Designing a minibinder against ArsC

Our target was the protein ArsC, with this sequence: MEKKIKVLFVCVHNSARSQMAEAFLNELGSEFFFAESAGLEAGTLNPLAVAVMKEEGIDISNNKTKSAFDFFKQGKLYHYVITVCDESSKERCPLFPGITKRIHWSFDDPSSLTGSEEEKLEKTRQIRDHIKAAVEDFIRNVK

The starting design was a minibinder of 65 residues: SLEGKSPEEQRAIMTEFLRDAIKFLAMYKAPEKEALELFDMYSKQQGVPEDLKREIRQELIKVYQ

Here is the predicted structure of the unmutated complex.
């Protein structure tokens, strides 16, 4: 039985960025990777993230938001921990402890976007595209 | 991974991830009692020698002072 590389994506609320990264890695790299995601706190799944992921053919509408602290209490361990927080907010993004390889990816937070719903959707789409590219690079370079 | 590391290197790696756990627990702002219990659980889970656990545990206590 093939053993998968376990990856944790972490952001502040687990409402958008880490959810999209988890979904892309599981969709594009499931042969070699198993991904989960969590936040400093379990927020509310962002409808803009759901919408832009649906455009990619990936349905995250039923995903739960999860707390990194709960994962820590459960004793979860990963080969990679990838923070997907905005670097300008680095004090808010937890470093999940463990003997693990740590990677930082900086993405804007869709939950902080302002403007019309159309403007927020377009900006969220751009963030999604950046996350997808980072996940594709990760798959290429790690496996 | 601790595989293939000298005992000195293993101890340094364990020290580093115990300090990461302290930062994580502090960021969560858990009550001191819960944080200490979780630190102890984490240390045991990672196979940390008792003397090292006791040494680094004092750093966690200082976070709450």
């Amino acid at each position: 039985m093939e053993k998968k590389i376990k990856v944790l994506f972490v952001c502040v609320h687990n409402s958008a960025r880490s959810q999209m990264a988890e979904a892309f890695l599981n969709e594009l790299g499931s042969e070699f990777f198993f991904a989960e995601s969590a936040g400093l706190e379990a927020g509310t799944l962002n409808p803009l993230a759901v919408a832009v992921m649906k455009e990619e053919g990936i349905d995250i509408s039923n995903n739960k938001t999860k707390s990194a602290f709960d994962f820590f209490k459960q004793g979860k361990l990963y080969h990679y921990v990838i923070t997907v927080c905005d670097e300008s907010s680095k004090e808010r993004c937890p470093l999940f402890p463990g003997i693990t390889k740590r990677i930082h990816w900086s993405f804007d937070d869709p939950s902080s976007l302002t403007g019309s719903e159309e403007e927020k959707l377009e900006k969220t789409r751009q963030i999604r595209d950046h996350i997808k590219a980072a996940v594709e690079d990760f798959i290429r370079n790690v496996k | 991974s601790l595989e293939g590391k000298s005992p000195e290197e293993q101890r340094a790696i364990m020290t580093e991830f115990l300090r990461d756990a302290i930062k994580f627990l502090a960021m969560y702002k858990a009550p001191e009692k819960e944080a200490l219990e979780l630190f102890d659980m984490y240390s045991k889970q990672q196979g940390v020698p008792e003397d090292l656990k006791r040494e680094i545990r004092q750093e966690l206590i200082k976070v709450y002072q």

The site on ArsC was largely hydrophobic. A target helix supplied Ala68, Phe69, Phe72 and Lys73, while loops contributed Leu40, Gly75 to Leu77, and the stretch from Pro94 to Thr100, with Arg102 on a nearby strand. The binder met this surface mainly with its first two helices.

Every structure and every statement about binding here came from computation, and none was checked by experiment. In each round, a script changed the current lead, meaning the best design so far, and the variant was compared with it.

Round one combined M27V, L38Y and Q45N. On the binder's first helix, Met27 had touched target Leu40 and Pro94. On its second, Leu38 had rested against target Phe69 and Lys73, and Gln45 had hydrogen-bonded to the backbone of target Gly75. The combination was predicted to weaken binding and was dropped. Tyr38 kept the same partners, but Val27 only grazed target Leu40, and Asn45 made no lasting contact. Shortening two side chains may have cost reach, though no single change could be blamed.

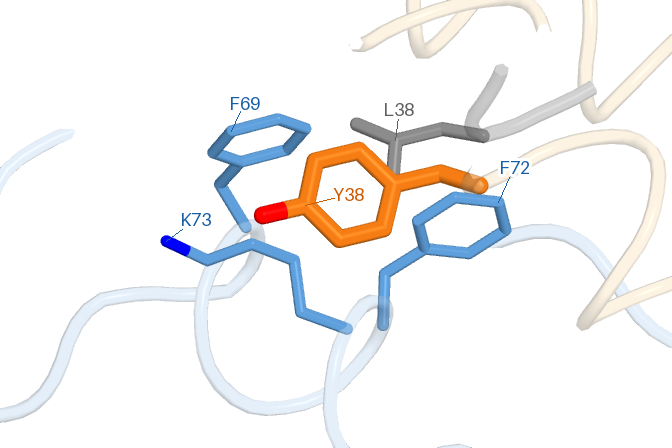
L38Y is shown with the old side chain in gray, the new one in orange, and target Phe69, Phe72 and Lys73 in blue. Throughout, dashed lines are the polar contacts of just the one model drawn; the text counts only contacts that most of the models share.

Round two tried Y28F on the first helix, where Tyr28 lay against target Phe69. The change was predicted to be neutral, so the starting design stayed. Phe28 touched target Leu40 and Pro94 as well as Phe69, and the hydroxyl appeared dispensable.

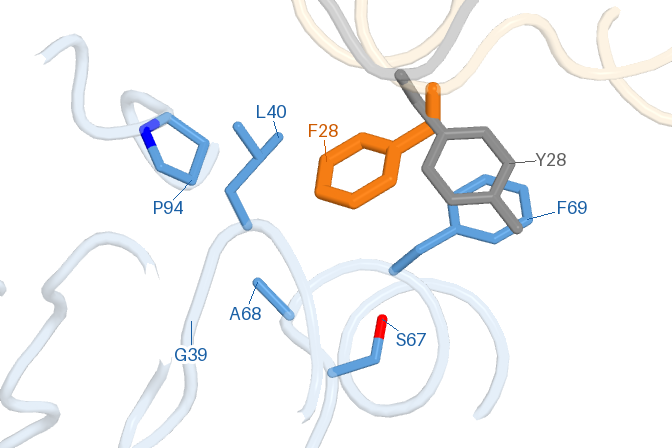
Y28F is shown with target residues including Leu40, Phe69 and Pro94.

In round three, L38W replaced the leucine beside target Phe69 and Lys73. It was predicted to diminish binding sharply and was discarded. The binder could no longer be placed reliably on the target, perhaps because tryptophan was too bulky for that space.

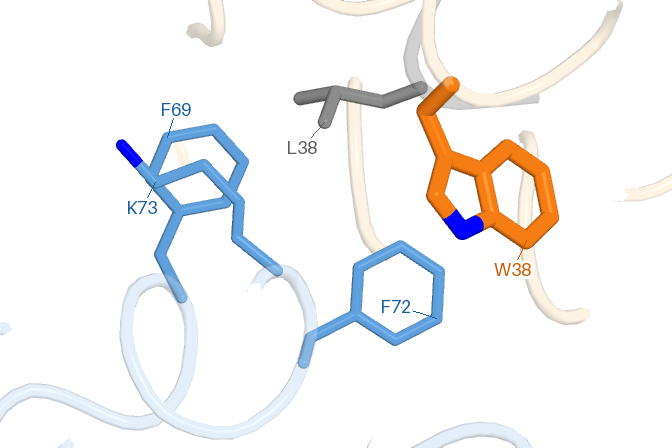
L38W appears beside target Phe69, Phe72 and Lys73.

Round four made Q46Y on the second helix, where Gln46 only brushed target Leu77 and Ile99. This was predicted to strengthen binding greatly, and the variant became the current lead. Tyr46 lay against target Leu77, Gly98 and Ile99 and hydrogen-bonded to the Ile99 backbone. Its ring probably filled an underused space between two target loops. That apparently outweighed a few lost contacts, including the salt bridge from binder Asp20 to target Arg102.

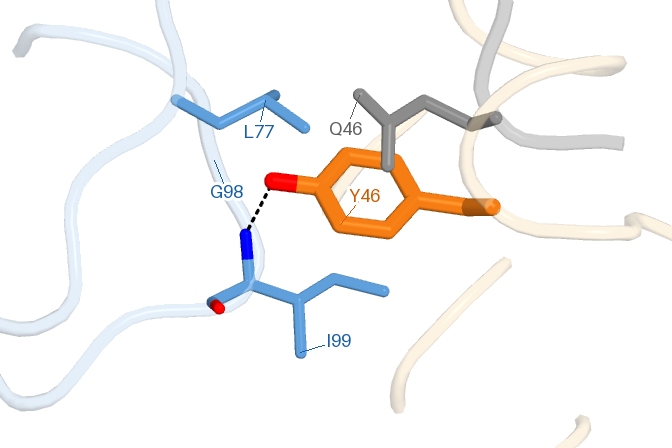
Q46Y is drawn with target Leu77, Gly98 and Ile99.

Round five put I13Y, F17Y and F24E into the first helix. Ile13 had touched target Ile99, and Phe17 had covered target Pro97 to Ile99. Phe24 had nestled among target Ala68, Phe69, Phe72, Leu95, Phe96 and Pro97. The predicted effect was strongly negative, and the variant was rejected. No dependable bound arrangement emerged. Burying a charged glutamate in a hydrophobic pocket was a plausible cause, but the two tyrosines could also have contributed.

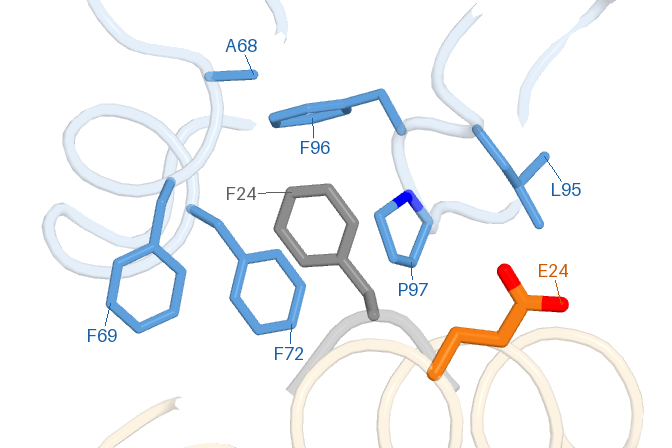
F24E is overlaid on the earlier design's pose, among target Ala68, Phe69, Phe72 and Leu95 to Pro97.

Round six brought together M14Q, L38D and Y46L. Met14, on the first helix, had skimmed target Ile99, Leu38 now sat against target Phe72 and Lys73, and Tyr46 bridged the two target loops. The set was predicted to be highly deleterious and was dropped. The modelled complex was too uncertain to reveal new contacts. A charge beside target Phe72 or the loss of the tyrosine could each have hurt, but the three changes could not be separated.

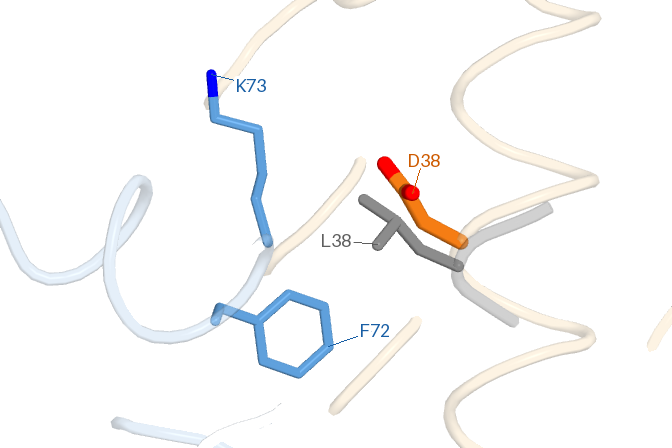
L38D is overlaid on the earlier design's pose, beside target Phe72 and Lys73.

Round seven tested Y46R, replacing the ring that met target Leu77, Gly98 and Ile99. It was predicted to weaken binding greatly, so the tyrosine stayed. Arg46 made only glancing contact with target Gly75 to Leu77, and the backbone hydrogen bond was gone. Like glutamine, a flexible polar chain seemed a poor fit here, and the return of the salt bridge to target Arg102 did not compensate.

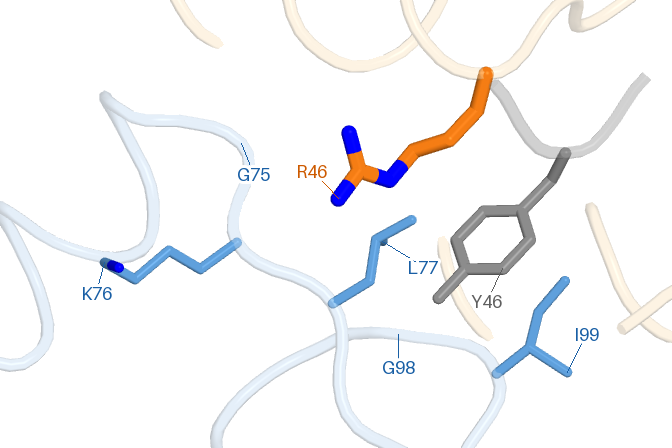
Y46R is shown with target Gly75, Lys76, Leu77, Gly98 and Ile99.

Round eight made F24W, in the pocket between the target's helix and its Leu95 to Pro97 segment. The predicted effect on binding was large and negative, and Phe24 was retained. Trp24 touched the same residues, and contacts even appeared elsewhere, so the contacts did not explain the result. The pocket may simply have suited the smaller ring.

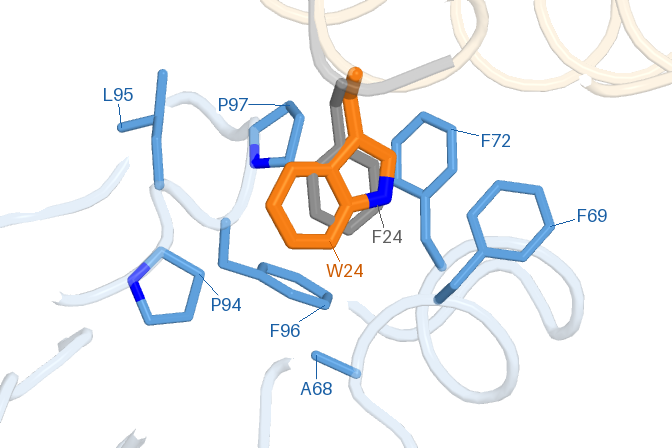
F24W sits among target Ala68, Phe69, Phe72 and Pro94 to Pro97.

Round nine took Q45N alone, at a glutamine that now lightly touched target Gly75 and Leu77. It was predicted to diminish binding and was not kept. As in round one, Asn45 failed to hold on to the target, probably because it was one methylene shorter.

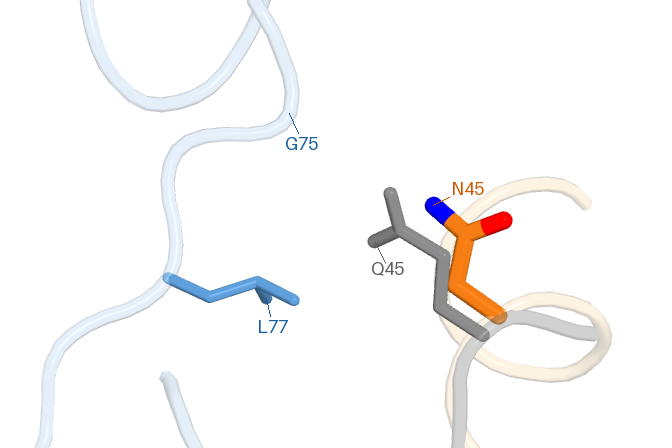
Q45N appears with target Gly75 and Leu77.

Round ten introduced D20P within the first helix, where Asp20 leaned on target Leu95. This was predicted to be strongly deleterious and was discarded. Pro20 still met that leucine, but binder Leu2 and Ile13 lost target Ile99, and binder Phe17 lost target Pro97. Proline lacks the backbone amide hydrogen that a helix uses, so it may have distorted this one.

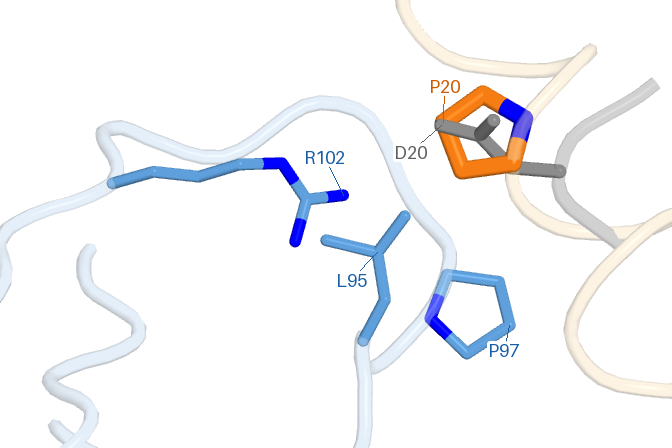
D20P is drawn with target Leu95, Pro97 and Arg102.

Round eleven combined Y28F, A30V and Y42R. Tyr28 had touched target Leu40 and Phe69, with a hydrogen bond to the Leu40 backbone, and Ala30, in the following binder loop, had also met Phe69. On the second helix, Tyr42 had contacted target Phe72, Gly75 and Leu77 and bonded to the backbones of target Phe72 and Lys76. The trio was predicted to boost binding, and all three changes entered the current lead.

Phe28 kept both neighbours without the hydrogen bond, and Val30 stayed on target Phe69. Arg42 lay along target Phe72 and Gly75 and hydrogen-bonded to the backbones of target Gly75 and Lys76. Valine offers more hydrophobic surface, and arginine pairs well with backbone carbonyls. Either might have helped, but neither was tested alone.

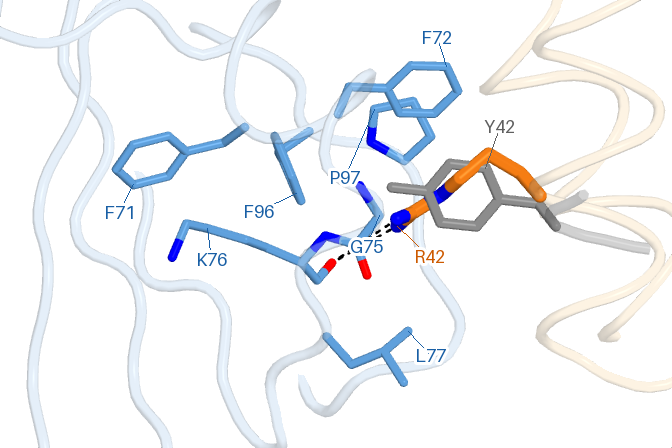
Y42R is shown with target residues including Phe72, Gly75, Lys76 and Leu77.

Round twelve, F28Y, restored the hydroxyl on the ring beside target Leu40 and Phe69. The predicted effect was neutral, and Phe28 stayed. Tyr28 regained its bond to the target's Leu40 backbone, while binder Met27 lost touch with that residue. As in round two, either ring seemed to serve.

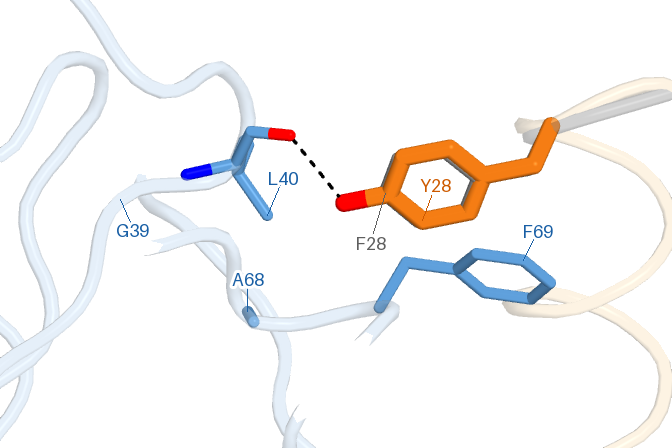
F28Y appears with target Gly39, Leu40, Ala68 and Phe69.

Round thirteen made A21L on the first helix, where Ala21 faced target Phe72 and Pro97. It was predicted to weaken binding severely and was rejected. Leu21 reached the same pair, but binder Asp20 lost target Pro97 and binder Met41 lost target Gly75. The larger side chain may have wedged the surfaces apart.

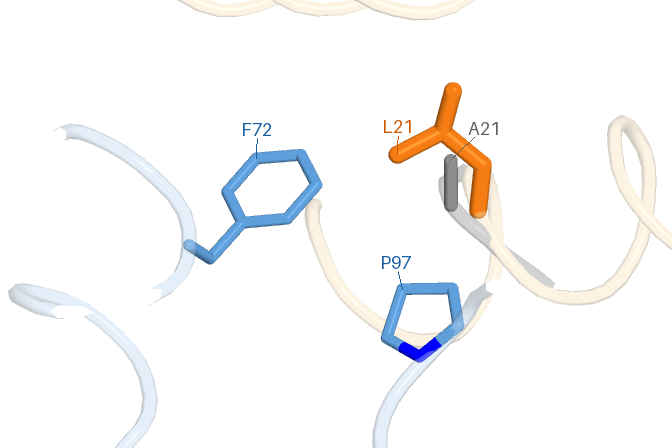
A21L is drawn beside target Phe72 and Pro97.

Round fourteen moved to the third helix with I56A, at a residue without a stable target partner. The change was predicted to be neutral and was not adopted. A few contacts shifted elsewhere, but Ala56 also stayed clear of ArsC, which probably explained the result.

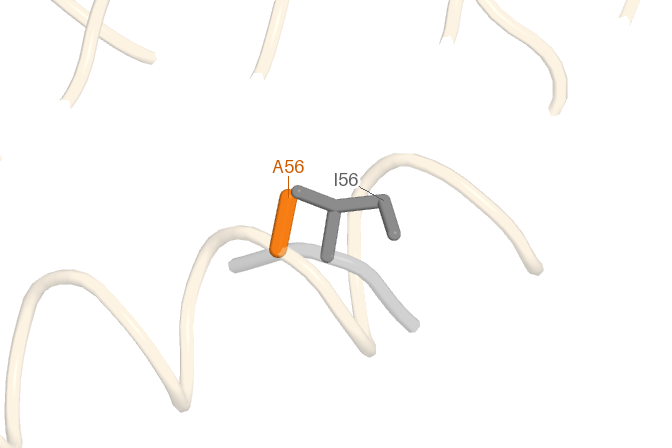
I56A is shown with no target residue near enough to draw.

Round fifteen joined A12E on the first helix with I56A and Q58E on the third. None of the original residues engaged the target. Predicted binding was about the same, and the current lead stood. The replacements also stayed off the interface, so the added charges presumably had little to act on.

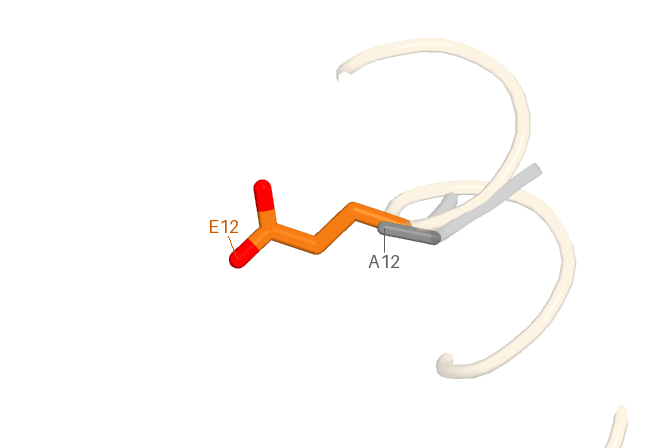
A12E appears without target residues, as none lay close enough.

Round sixteen combined A12E with two loop changes, P31G and P49A, again at positions lacking regular target contact. The predicted effect was neutral, and none was kept. The new residues found no partners, and contacts elsewhere were traded. The salt bridge from binder Asp20 to target Arg102 reappeared without evident net benefit.

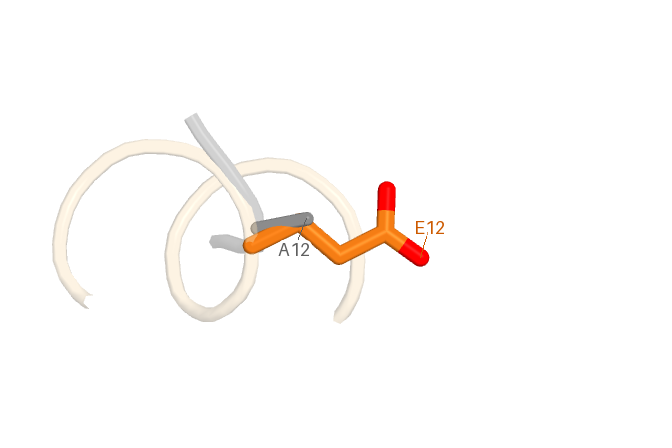
A12E is seen close up, with the target too distant to draw.

Round seventeen isolated Q58E, at a glutamine outside the interface. It was predicted to leave binding essentially unchanged and was set aside. Glu58 likewise seemed too remote from ArsC to matter.

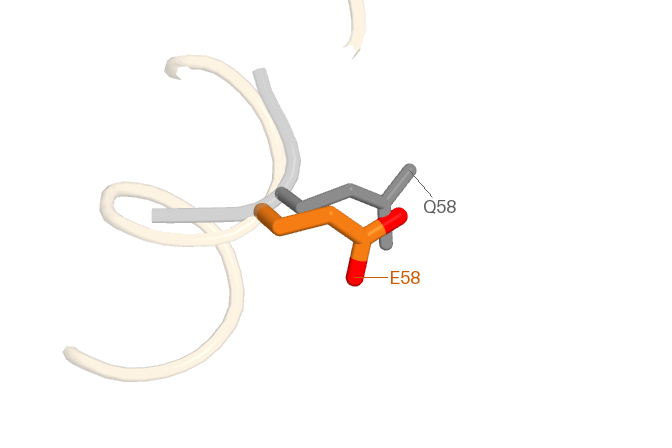
Q58E is pictured with no target residue in range.

Round eighteen tried A12E alone, replacing an alanine that did not engage ArsC. This was predicted to be neutral, and the alanine remained. Glu12 gained no partner, probably because this position faced away from the site.

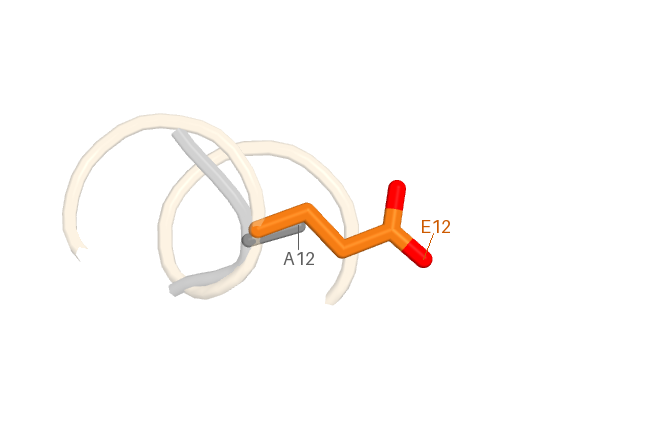
A12E is shown with no neighbouring target residue to draw.

Round nineteen made K53H on the third helix, where Lys53 had no persistent target contact. It was predicted neither to strengthen nor to weaken binding appreciably, and was not carried forward. His53 also remained out of contact, the likely reason it mattered so little.

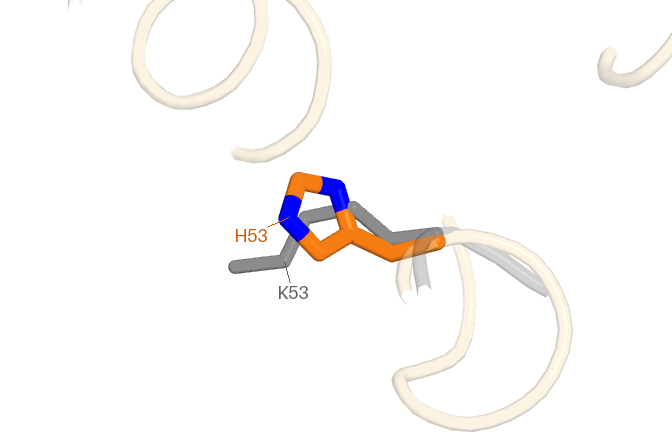
K53H appears with no target residue close enough to include.

The best design overall was therefore the one from round eleven, carrying Y28F, A30V, Y42R and Q46Y. Its interface was modelled with confidence, and it was predicted to bind far better than the start.

Its sequence was: SLEGKSPEEQRAIMTEFLRDAIKFLAMFKVPEKEALELFDMRSKQYGVPEDLKREIRQELIKVYQ

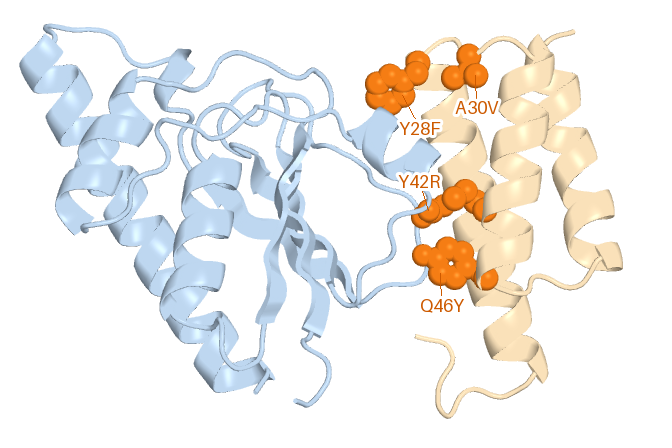
The whole final complex shows the target in pale blue, the binder in pale orange, and side chains that differ from the start as orange spheres.

So what did ArsC want from a binder? The predictions favored a hydrophobic face on the first helix, centred on Phe24 in the pocket lined by target Phe69, Phe72 and Leu95 to Pro97. Around it, they favored a small alanine at binder position 21 and accepted either phenylalanine or tyrosine at 28. Binder Ile13 and Phe17 covered the target loop around Ile99, though neither was varied alone.

On the binder's second helix, the clearest predicted gain came from Tyr46, which spanned target Leu77 and Ile99 and bonded to the backbone. The predictions also favored leucine at 38 and the reach of glutamine at 45, while Arg42 and the loop residue Val30 were supported only as part of a combination.

They argued against extra bulk at binder positions 21, 24 and 38, proline at 20 and arginine at 46, and, less certainly, against acidic residues at 24 and 38. The salt bridge to target Arg102 appeared optional, and the changes tried away from the interface made little predicted difference.